Antibody Fv design against a bacterial 4Fe-4S dicluster domain-containing protein

Target sequence: MEANKSRSLMPEIYVSRNRCKRCGVCIELCPSHVYVASEEGYPEPRNIEKCTQCQLCELWCPDYAIEIEVHEDER

Starting Fv, numbered sequentially along each chain: VH: QVQLVQSGAEVKKPGSSVKVSCKASGGTSRRYYMSWVRQAPGQGLEWMGGIIVIYGTANYAQKFQGRVTITADESTSTAYMELSSLRSEDTAVYYCARISLDKHRKAFDVWGKGTTVTVSS VL: QSVLTQPPSVSAAPGQKVTISCSGSSSNIGFNHVSWYQQLPGTAPKLLIYDNNKRLSGIPDRFSGSKSGTSATLGITGLQTGDEADYYCGTMYFSPGPSYVFGGGTKLTVL

Backbone model:
């Protein structure tokens, strides 16, 4: 059992406004309601502490605009 | 190379349930989305749903919502699909197939060999 | 019936070229990336093309993919008898909720 393997407690979520076409899929699909739409319609990870790192938003983003930095945890 | 090893063929009665397993072996990553895809005799491929194995998050095709349950045991790298209230129309080959979460490739790049489920009275 | 429409069958002689179409809508192919799968008789499908036009490692360059608008095309040149198989397009989409759909499939006969 590895007691102190990872120090990251919060996921890091990157949204590329370059790629994002503001379809709103990530906002709608997130079961933890991590994202809020900006005034321009981009997803902003405002409730990042609620993220479970499930990666559904990354996987279903049609624009490859979302990247979640995930830390592997063997504990 | 990653291999997906599925459980053996099943013969079932209408109204019963079947649970098919899919074990991932030979790879170094546990970060993948495992889906179940079925194919009735002479028919096309039909996506049923999938699960993020390491986190246990599942989603389902609308057609199967309420009849299918997809689960995972990350300690054994095994995903399961259980289909309930079986009918003769559920006779099919059931494949598992995965998407790697590490490769930014939204396609099923590894497939199991299939599990034949026959539903007959 | 799938929301992605493929011709049920196509045929061509060895050495010839064939194309297989996959027609969808703005909500699936229009906004999403298309993949192509080959299913040889009696076997599991295997991935050929992802992200519309990228070949998986080990796939010969006589297989190619393209997408225009709401349609995608698989091209196969230099046909061989071993290419005789069923071919499926596939894509992710949201309807509502995260979904995946395969086309109805195209049987390629090499005559």
């Amino acid at each position: 059992m590895e007691a102190n393997k990872s120090r990251s407690l919060m996921p890091e979520i990157y949204v590329s406004r370059n790629r994002c076409k503001r379809c709103g899929v990530c906002i709608e699909l997130c079961p933890s309601h991590v994202y809020v739409a900006s005034e321009e319609g981009y997803p902003e990870p405002r409730n990042i502490e609620k993220c479970t790192q499930c990666q559904l938003c990354e996987l279903w983003c049609p624009d490859y605009a979302i990247e979640i930095e995930v830390h592997e945890d063997e504990r | 190379q990653v291999q997906l090893v599925q459980s053996g063929a099943e013969v079932k009665k209408p109204g019963s349930s079947v649970k098919v397993s899919c074990k991932a072996s030979g790879g170094t990553s546990r970060r993948y989305y495992m889906s179940w895809v079925r194919q009735a005799p002479g028919q096309g491929l039909e996506w049923m749903g999938g699960i993020i194995v390491i986190y246990g998050t599942a989603n389902y095709a609308q057609k199967f919502q309420g009849r299918v349950t997809i689960t995972a045991d990350e300690s054994t790298s095994t995903a399961y699909m259980e289909l309930s209230s079986l009918r003769s129309e559920d006779t099919a080959v059931y494949y598992c197939a995965r998407i790697s979460l590490d490769k930014h490739r939204k396609a099923f790049d590894v497939w199991g060999k299939g599990t034949t489920v026959t539903v007959s009275s | 019936q799938s929301v992605l429409t493929q011709p049920p069958s196509v045929s061509a002689a060895p050495g010839q070229k064939v194309t297989i179409s996959c027609s969808g809508s703005s909500s699936n192919i229009g906004f999403n990336h298309v993949s192509w799968y080959q299913q040889l008789p009696g076997t599991a499908p295997k991935l050929l093309i992802y992200d519309n036009n990228k070949r998986l490692s080990g796939i010969p360059d006589r297989f190619s993919g393209s997408k225009s608008g709401t349609s995608a095309t698989l091209g196969i040149t230099g046909l061989q008898t071993g290419d005789e198989a069923d071919y499926y397009c596939g894509t992710m989409y949201f309807s509502p909720g995260p979904s995946y759909v395969f086309g109805g499939g195209t049987k390629l006969t090499v005559l």

All structures and binding changes described here are computed predictions, not experimental observations.

1. Which way does affinity move with K to L at heavy position 106? Result: Sharply downward, the prediction says. In CDR-H3, K106 lies against target L59 and Y64 and hydrogen-bonds to the C61 backbone. Leucine's side chain cannot make that bond, which may be why the variant finds no reliable binding position.

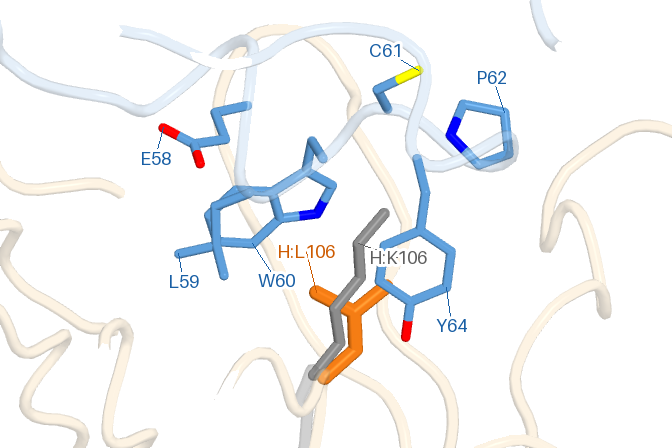
Heavy K to L at 106, overlaid on the parent pose near target L59, C61 and Y64, with the old side chain gray, the new orange and target residues blue. Dashes in these pictures mark polar contacts in a single prediction; the text goes by what most predictions agree on, which may be fewer bonds.

2. Do R to G at heavy position 30, Y to W at heavy 55 and K to D at heavy 106 compromise binding? Result: Yes, predicted binding is badly compromised. In the parent sequence, R30 has no stable contact and Y55 rests on target Q53 and C54. The variant's placement is uncertain. Reversing the charge at 106 is a plausible cause, but is not tested alone.

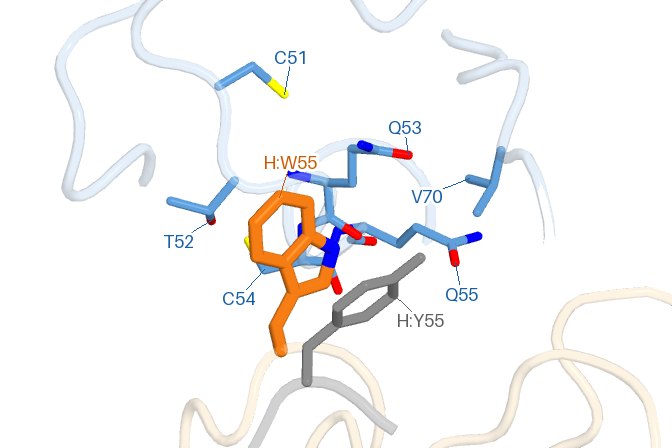
Heavy Y to W at 55, overlaid on the parent pose near target Q53 and C54.

3. Are R to N at heavy position 31 and P to V at light 98 an improvement? Result: No, a predicted step backward. Heavy R31 hydrogen-bonds to target Q55 and touches V70, while the shorter asparagine only grazes Q55. Light V98 adds target L29 to its W60 contact, but neighboring light Y93 and S99 lose their backbone bonds to W60.

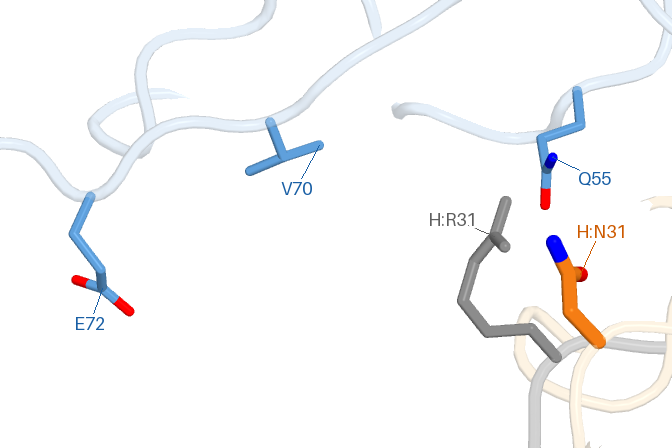
Heavy R to N at 31, with target Q55, V70 and E72.

4. Would you keep I to M at heavy position 52, H to R at heavy 104 and P to G at light 96? Result: Keep them; predicted binding improves, and all three enter the parent sequence. Isoleucine only brushes target C54, whereas flexible methionine reaches C54, Q55 and L56. Heavy 104 trades faint contacts for a potentially repulsive spot near target R19, and light G96 just meets target E28. Better packing may explain the gain, though no substitution is isolated.

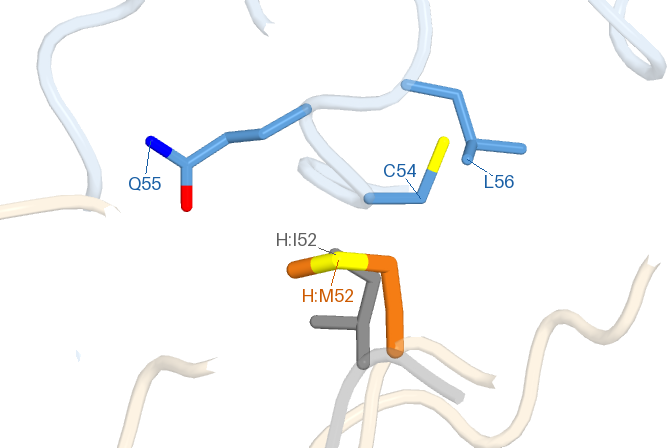
Heavy I to M at 52, with target C54, Q55 and L56.

5. Do F to M at light position 94 and G to R at light 96 enhance affinity? Result: No, computed affinity is comparable, and the parent sequence stays. Methionine covers the same target V25, E28 and L29 as phenylalanine, suggesting that either hydrophobic side chain can serve. Light R96 finds no lasting partner.

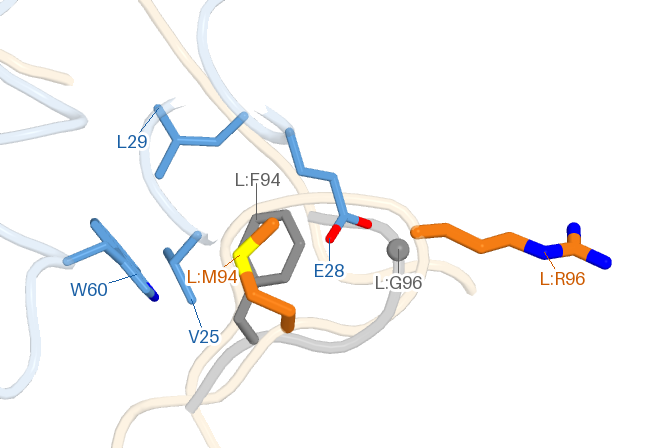
Light F to M at 94 and G to R at 96, with target V25, E28 and L29.

6. What do R to D at heavy position 31 and Y to F at heavy 55 do to affinity? Result: They reduce it in the model. Heavy 31 gives up hydrogen bonds to target Q53 and Q55 and puts a negative charge near target E72, a likely repulsion. Heavy 55, stripped of its hydroxyl, keeps target C54 but exchanges Q53 for T52.

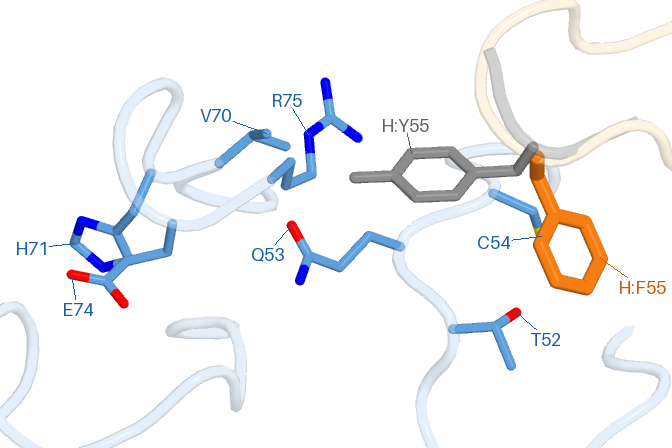
Heavy Y to F at 55, with target T52, Q53 and C54.

7. Where does affinity go with Y to M at heavy position 33 and K to W at heavy 106? Result: Steeply downward in the prediction, with no dependable docking. The substitutions remove an aromatic ring from target L56, L59 and W60 and put a bulky one where lysine bonds to the target C61 backbone. Either could be responsible.

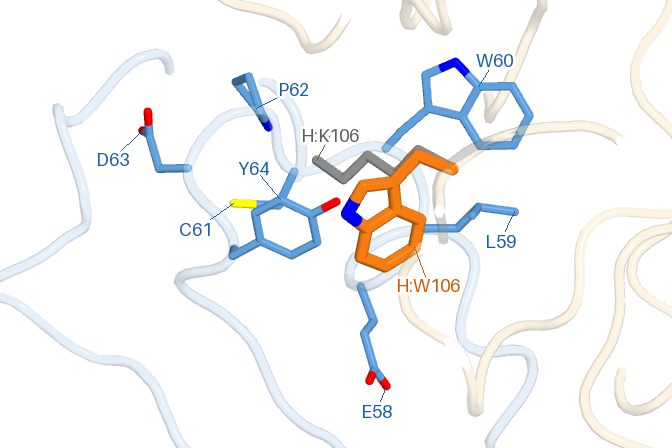
Heavy K to W at 106, overlaid on the parent pose near target L59, C61 and Y64.

8. Is binding compromised by Y to V at heavy position 33 and F to A at light 31? Result: Yes, severely, according to the model. Heavy Y33 covers target L56, L59 and W60, and light F31 covers target C23, V25 and P62. Shrinking both probably removes too much nonpolar contact, and the variant cannot be placed with confidence.

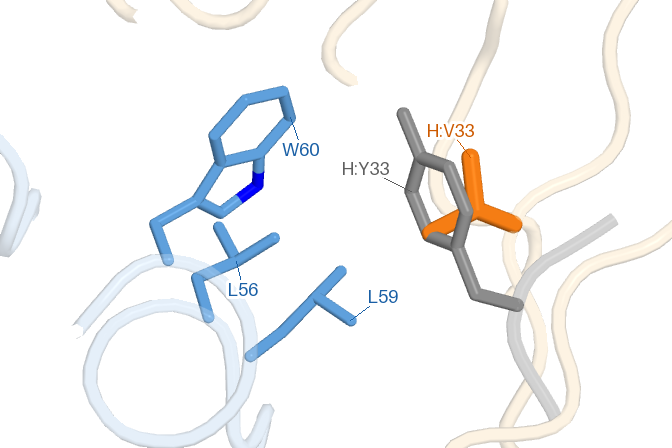
Heavy Y to V at 33, with target L56, L59 and W60.

9. Do Y to G at heavy position 33 and F to Y at light 94 improve on the parent sequence? Result: No, they are a large predicted setback. Glycine abandons target L56, L59 and W60, while light Y94 retains target V25 and L29 but loses E28. The uncovered hydrophobic patch seems the likelier cause.

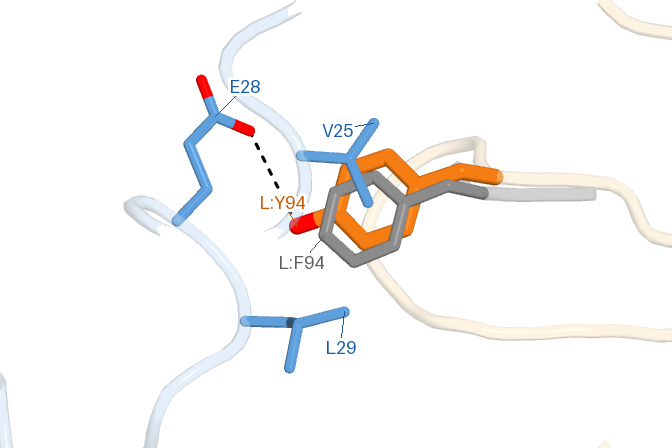
Light F to Y at 94, with target V25, E28 and L29.

10. Would you keep or drop Y to R at light position 93? Result: Keep it; modelled binding improves, and it joins the parent sequence. Both residues bond to target W60 through their own backbone, so direct contacts do not explain the gain. Elsewhere, heavy R31 gains a salt bridge to target E58, but that also appears in round 5 without a net benefit.

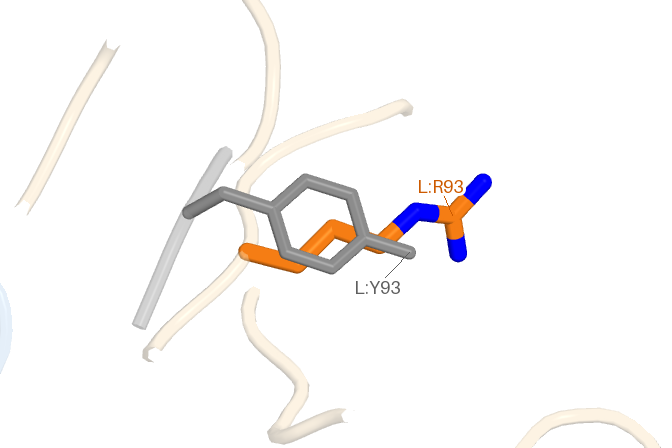
Light Y to R at 93, with no target residue near enough to draw.

11. Is affinity enhanced by R to G at heavy position 31, M to R at light 92 and F to G at light 94? Result: No, predicted affinity is greatly diminished, and no trustworthy complex emerges. The glycines remove side chains that engage target Q55 and E58 (heavy 31) and V25, E28 and L29 (light 94). Light 92 brings a charge to where methionine meets target L59 and W60, probably a poor match.

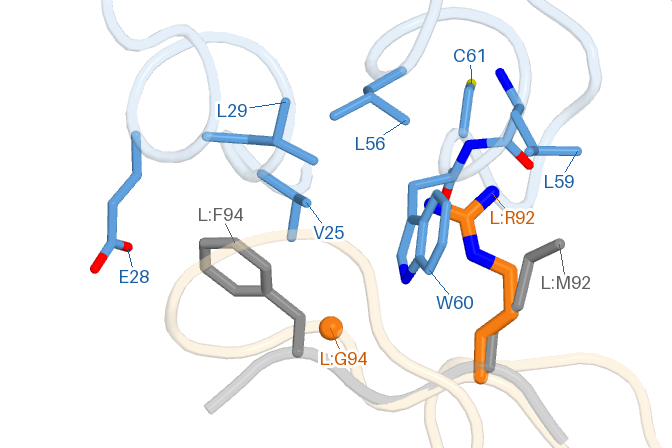
Light M to R at 92 and F to G at 94, overlaid on the parent pose near target V25, L29, L59 and W60.

12. How do R to H at heavy position 31 and D to M at light 51 affect affinity? Result: They greatly reduce the computed affinity. Histidine bonds to target Q55 and E72 but lacks arginine's salt bridge to E58. Light M51 still touches target Y64 but loses aspartate's hydrogen bond to it. These polar losses may outweigh the contacts gained.

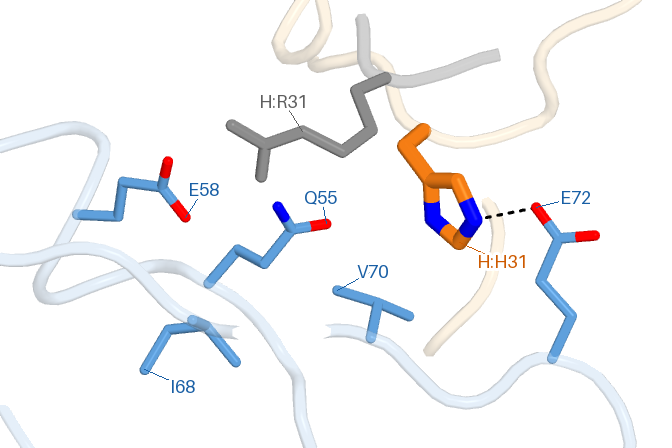
Heavy R to H at 31, with target Q55, E58 and E72.

13. In which direction does K to Q at heavy position 106 move affinity? Result: Downward, as modelled. Glutamine preserves the bonds to the target L59 and C61 backbone and the contact with Y64, though several hydrogen bonds elsewhere disappear. It costs less than leucine does in round 1, suggesting that hydrogen bonding helps seat this residue and a positive charge adds further grip.

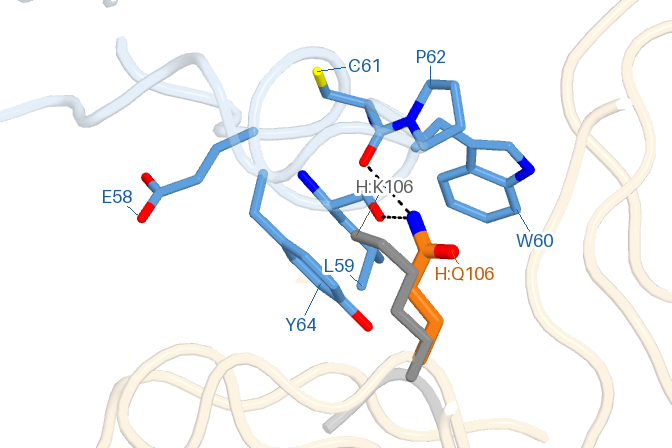
Heavy K to Q at 106, with target L59, C61 and Y64.

14. Does binding suffer with R to P at heavy position 105, H to F at light 33 and F to R at light 94? Result: Yes, heavily in the prediction, leaving no credible binding arrangement. Heavy R105 hardly meets target Y64, but proline could distort CDR-H3. Light F33 cannot reproduce histidine's bond to the target P62 backbone, and light R94 brings charge toward nonpolar target V25 and L29. Their effects cannot be separated.

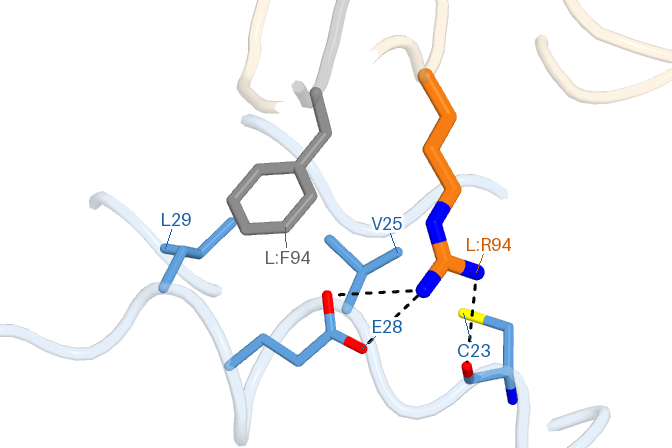
Light F to R at 94, with target V25, E28 and L29.

15. Is M to F at heavy position 52 an improvement? Result: No, the model makes it a step backward. The ring adds target L56 and L59 to methionine's C54 and Q55 contacts, yet heavy L101 loses target E58 and light P98 loses target L29. Its rigid bulk may shift the surrounding fit.

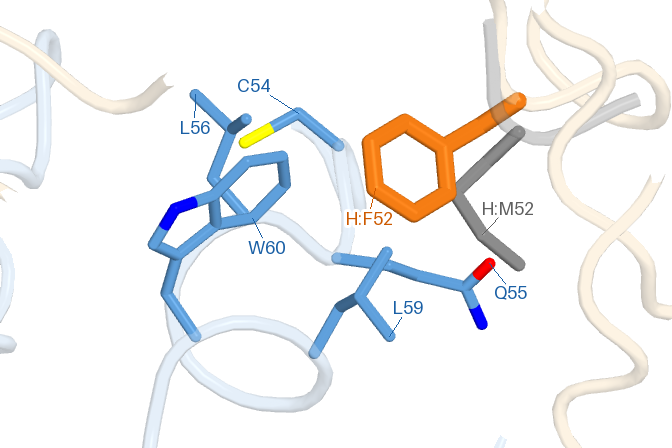
Heavy M to F at 52, with target C54, Q55, L56 and L59.

16. Should N to I at heavy position 59 be kept or dropped? Result: Either way; predicted binding holds level, and the parent sequence retains asparagine. Isoleucine turns glancing contact with target L56 and W60 into hydrophobic packing, but light S99 loses its backbone bond to W60, perhaps canceling the benefit.

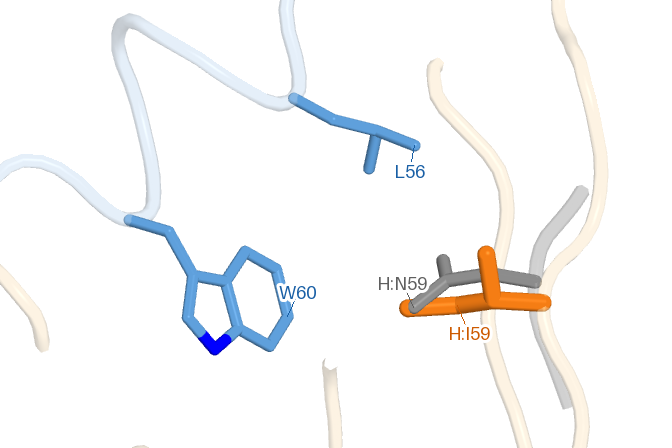
Heavy N to I at 59, with target L56 and W60.

17. Do F to L at light position 31 and N to Y at light 32 enhance affinity? Result: Yes, predicted affinity is enhanced, and both are carried forward. In CDR-L1, leucine keeps target P62 but releases V25. Tyrosine retains the P62 contact and the bond to the W60 backbone while adding packing against W60. Heavy K106 gains a bond to the target E58 backbone, although light H33 loses its bond to P62. Credit belongs to the pair.

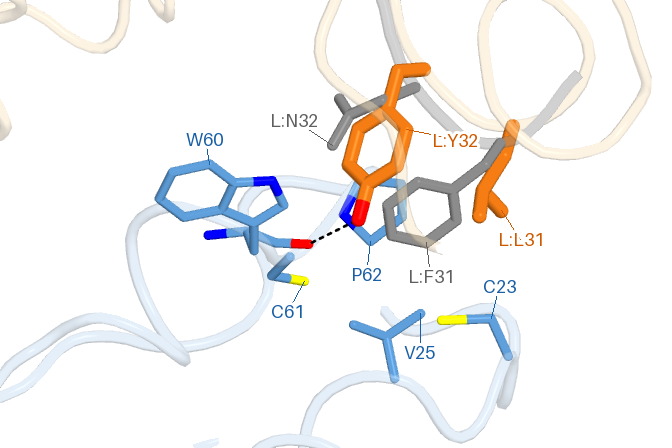
Light F to L at 31 and N to Y at 32, with target V25, W60 and P62.

The best design combines the substitutions from rounds 4, 10 and 17. It has a confidently modelled interface and is predicted to bind far better than the starting Fv.

Final sequence: VH: QVQLVQSGAEVKKPGSSVKVSCKASGGTSRRYYMSWVRQAPGQGLEWMGGIMVIYGTANYAQKFQGRVTITADESTSTAYMELSSLRSEDTAVYYCARISLDKRRKAFDVWGKGTTVTVSS VL: QSVLTQPPSVSAAPGQKVTISCSGSSSNIGLYHVSWYQQLPGTAPKLLIYDNNKRLSGIPDRFSGSKSGTSATLGITGLQTGDEADYYCGTMRFSGGPSYVFGGGTKLTVL

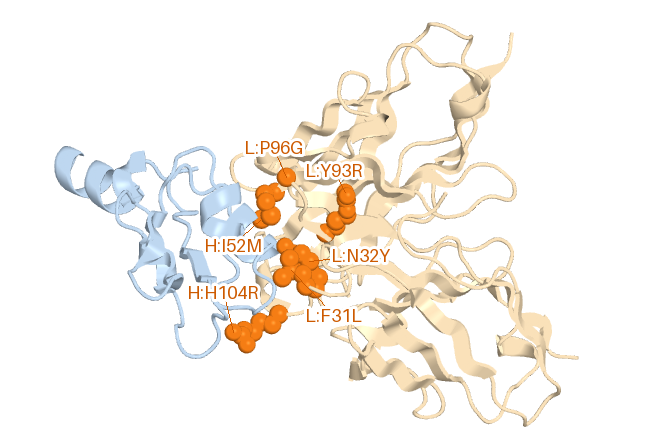
The final complex, with the target pale blue, the binder pale orange and side chains that differ from the start as orange spheres.

What does this target want from a binder? The predictions favor hydrophobic cover over target L59 and W60, supplied by heavy Y33, I99 and L101 and light Y32, M92 and P98. Light 94 suits phenylalanine, or apparently methionine, against target V25 and L29. Beside this nonpolar surface, they favor lysine at heavy 106 to bond with the target backbone at E58, L59 and C61, arginine at heavy 31 for target Q55 and E58, and aspartate at light 51 for target Y64. Flexible methionine suits heavy 52, and arginine helps at light 93 for unclear reasons.

The predictions argue most directly against replacing heavy K106 or putting phenylalanine at heavy 52. Replacing heavy R31 or Y33 also looks risky, although those substitutions are only tested alongside others. Extra contact at one position is not enough, and appears to help only when the neighboring packing and hydrogen bonds largely survive.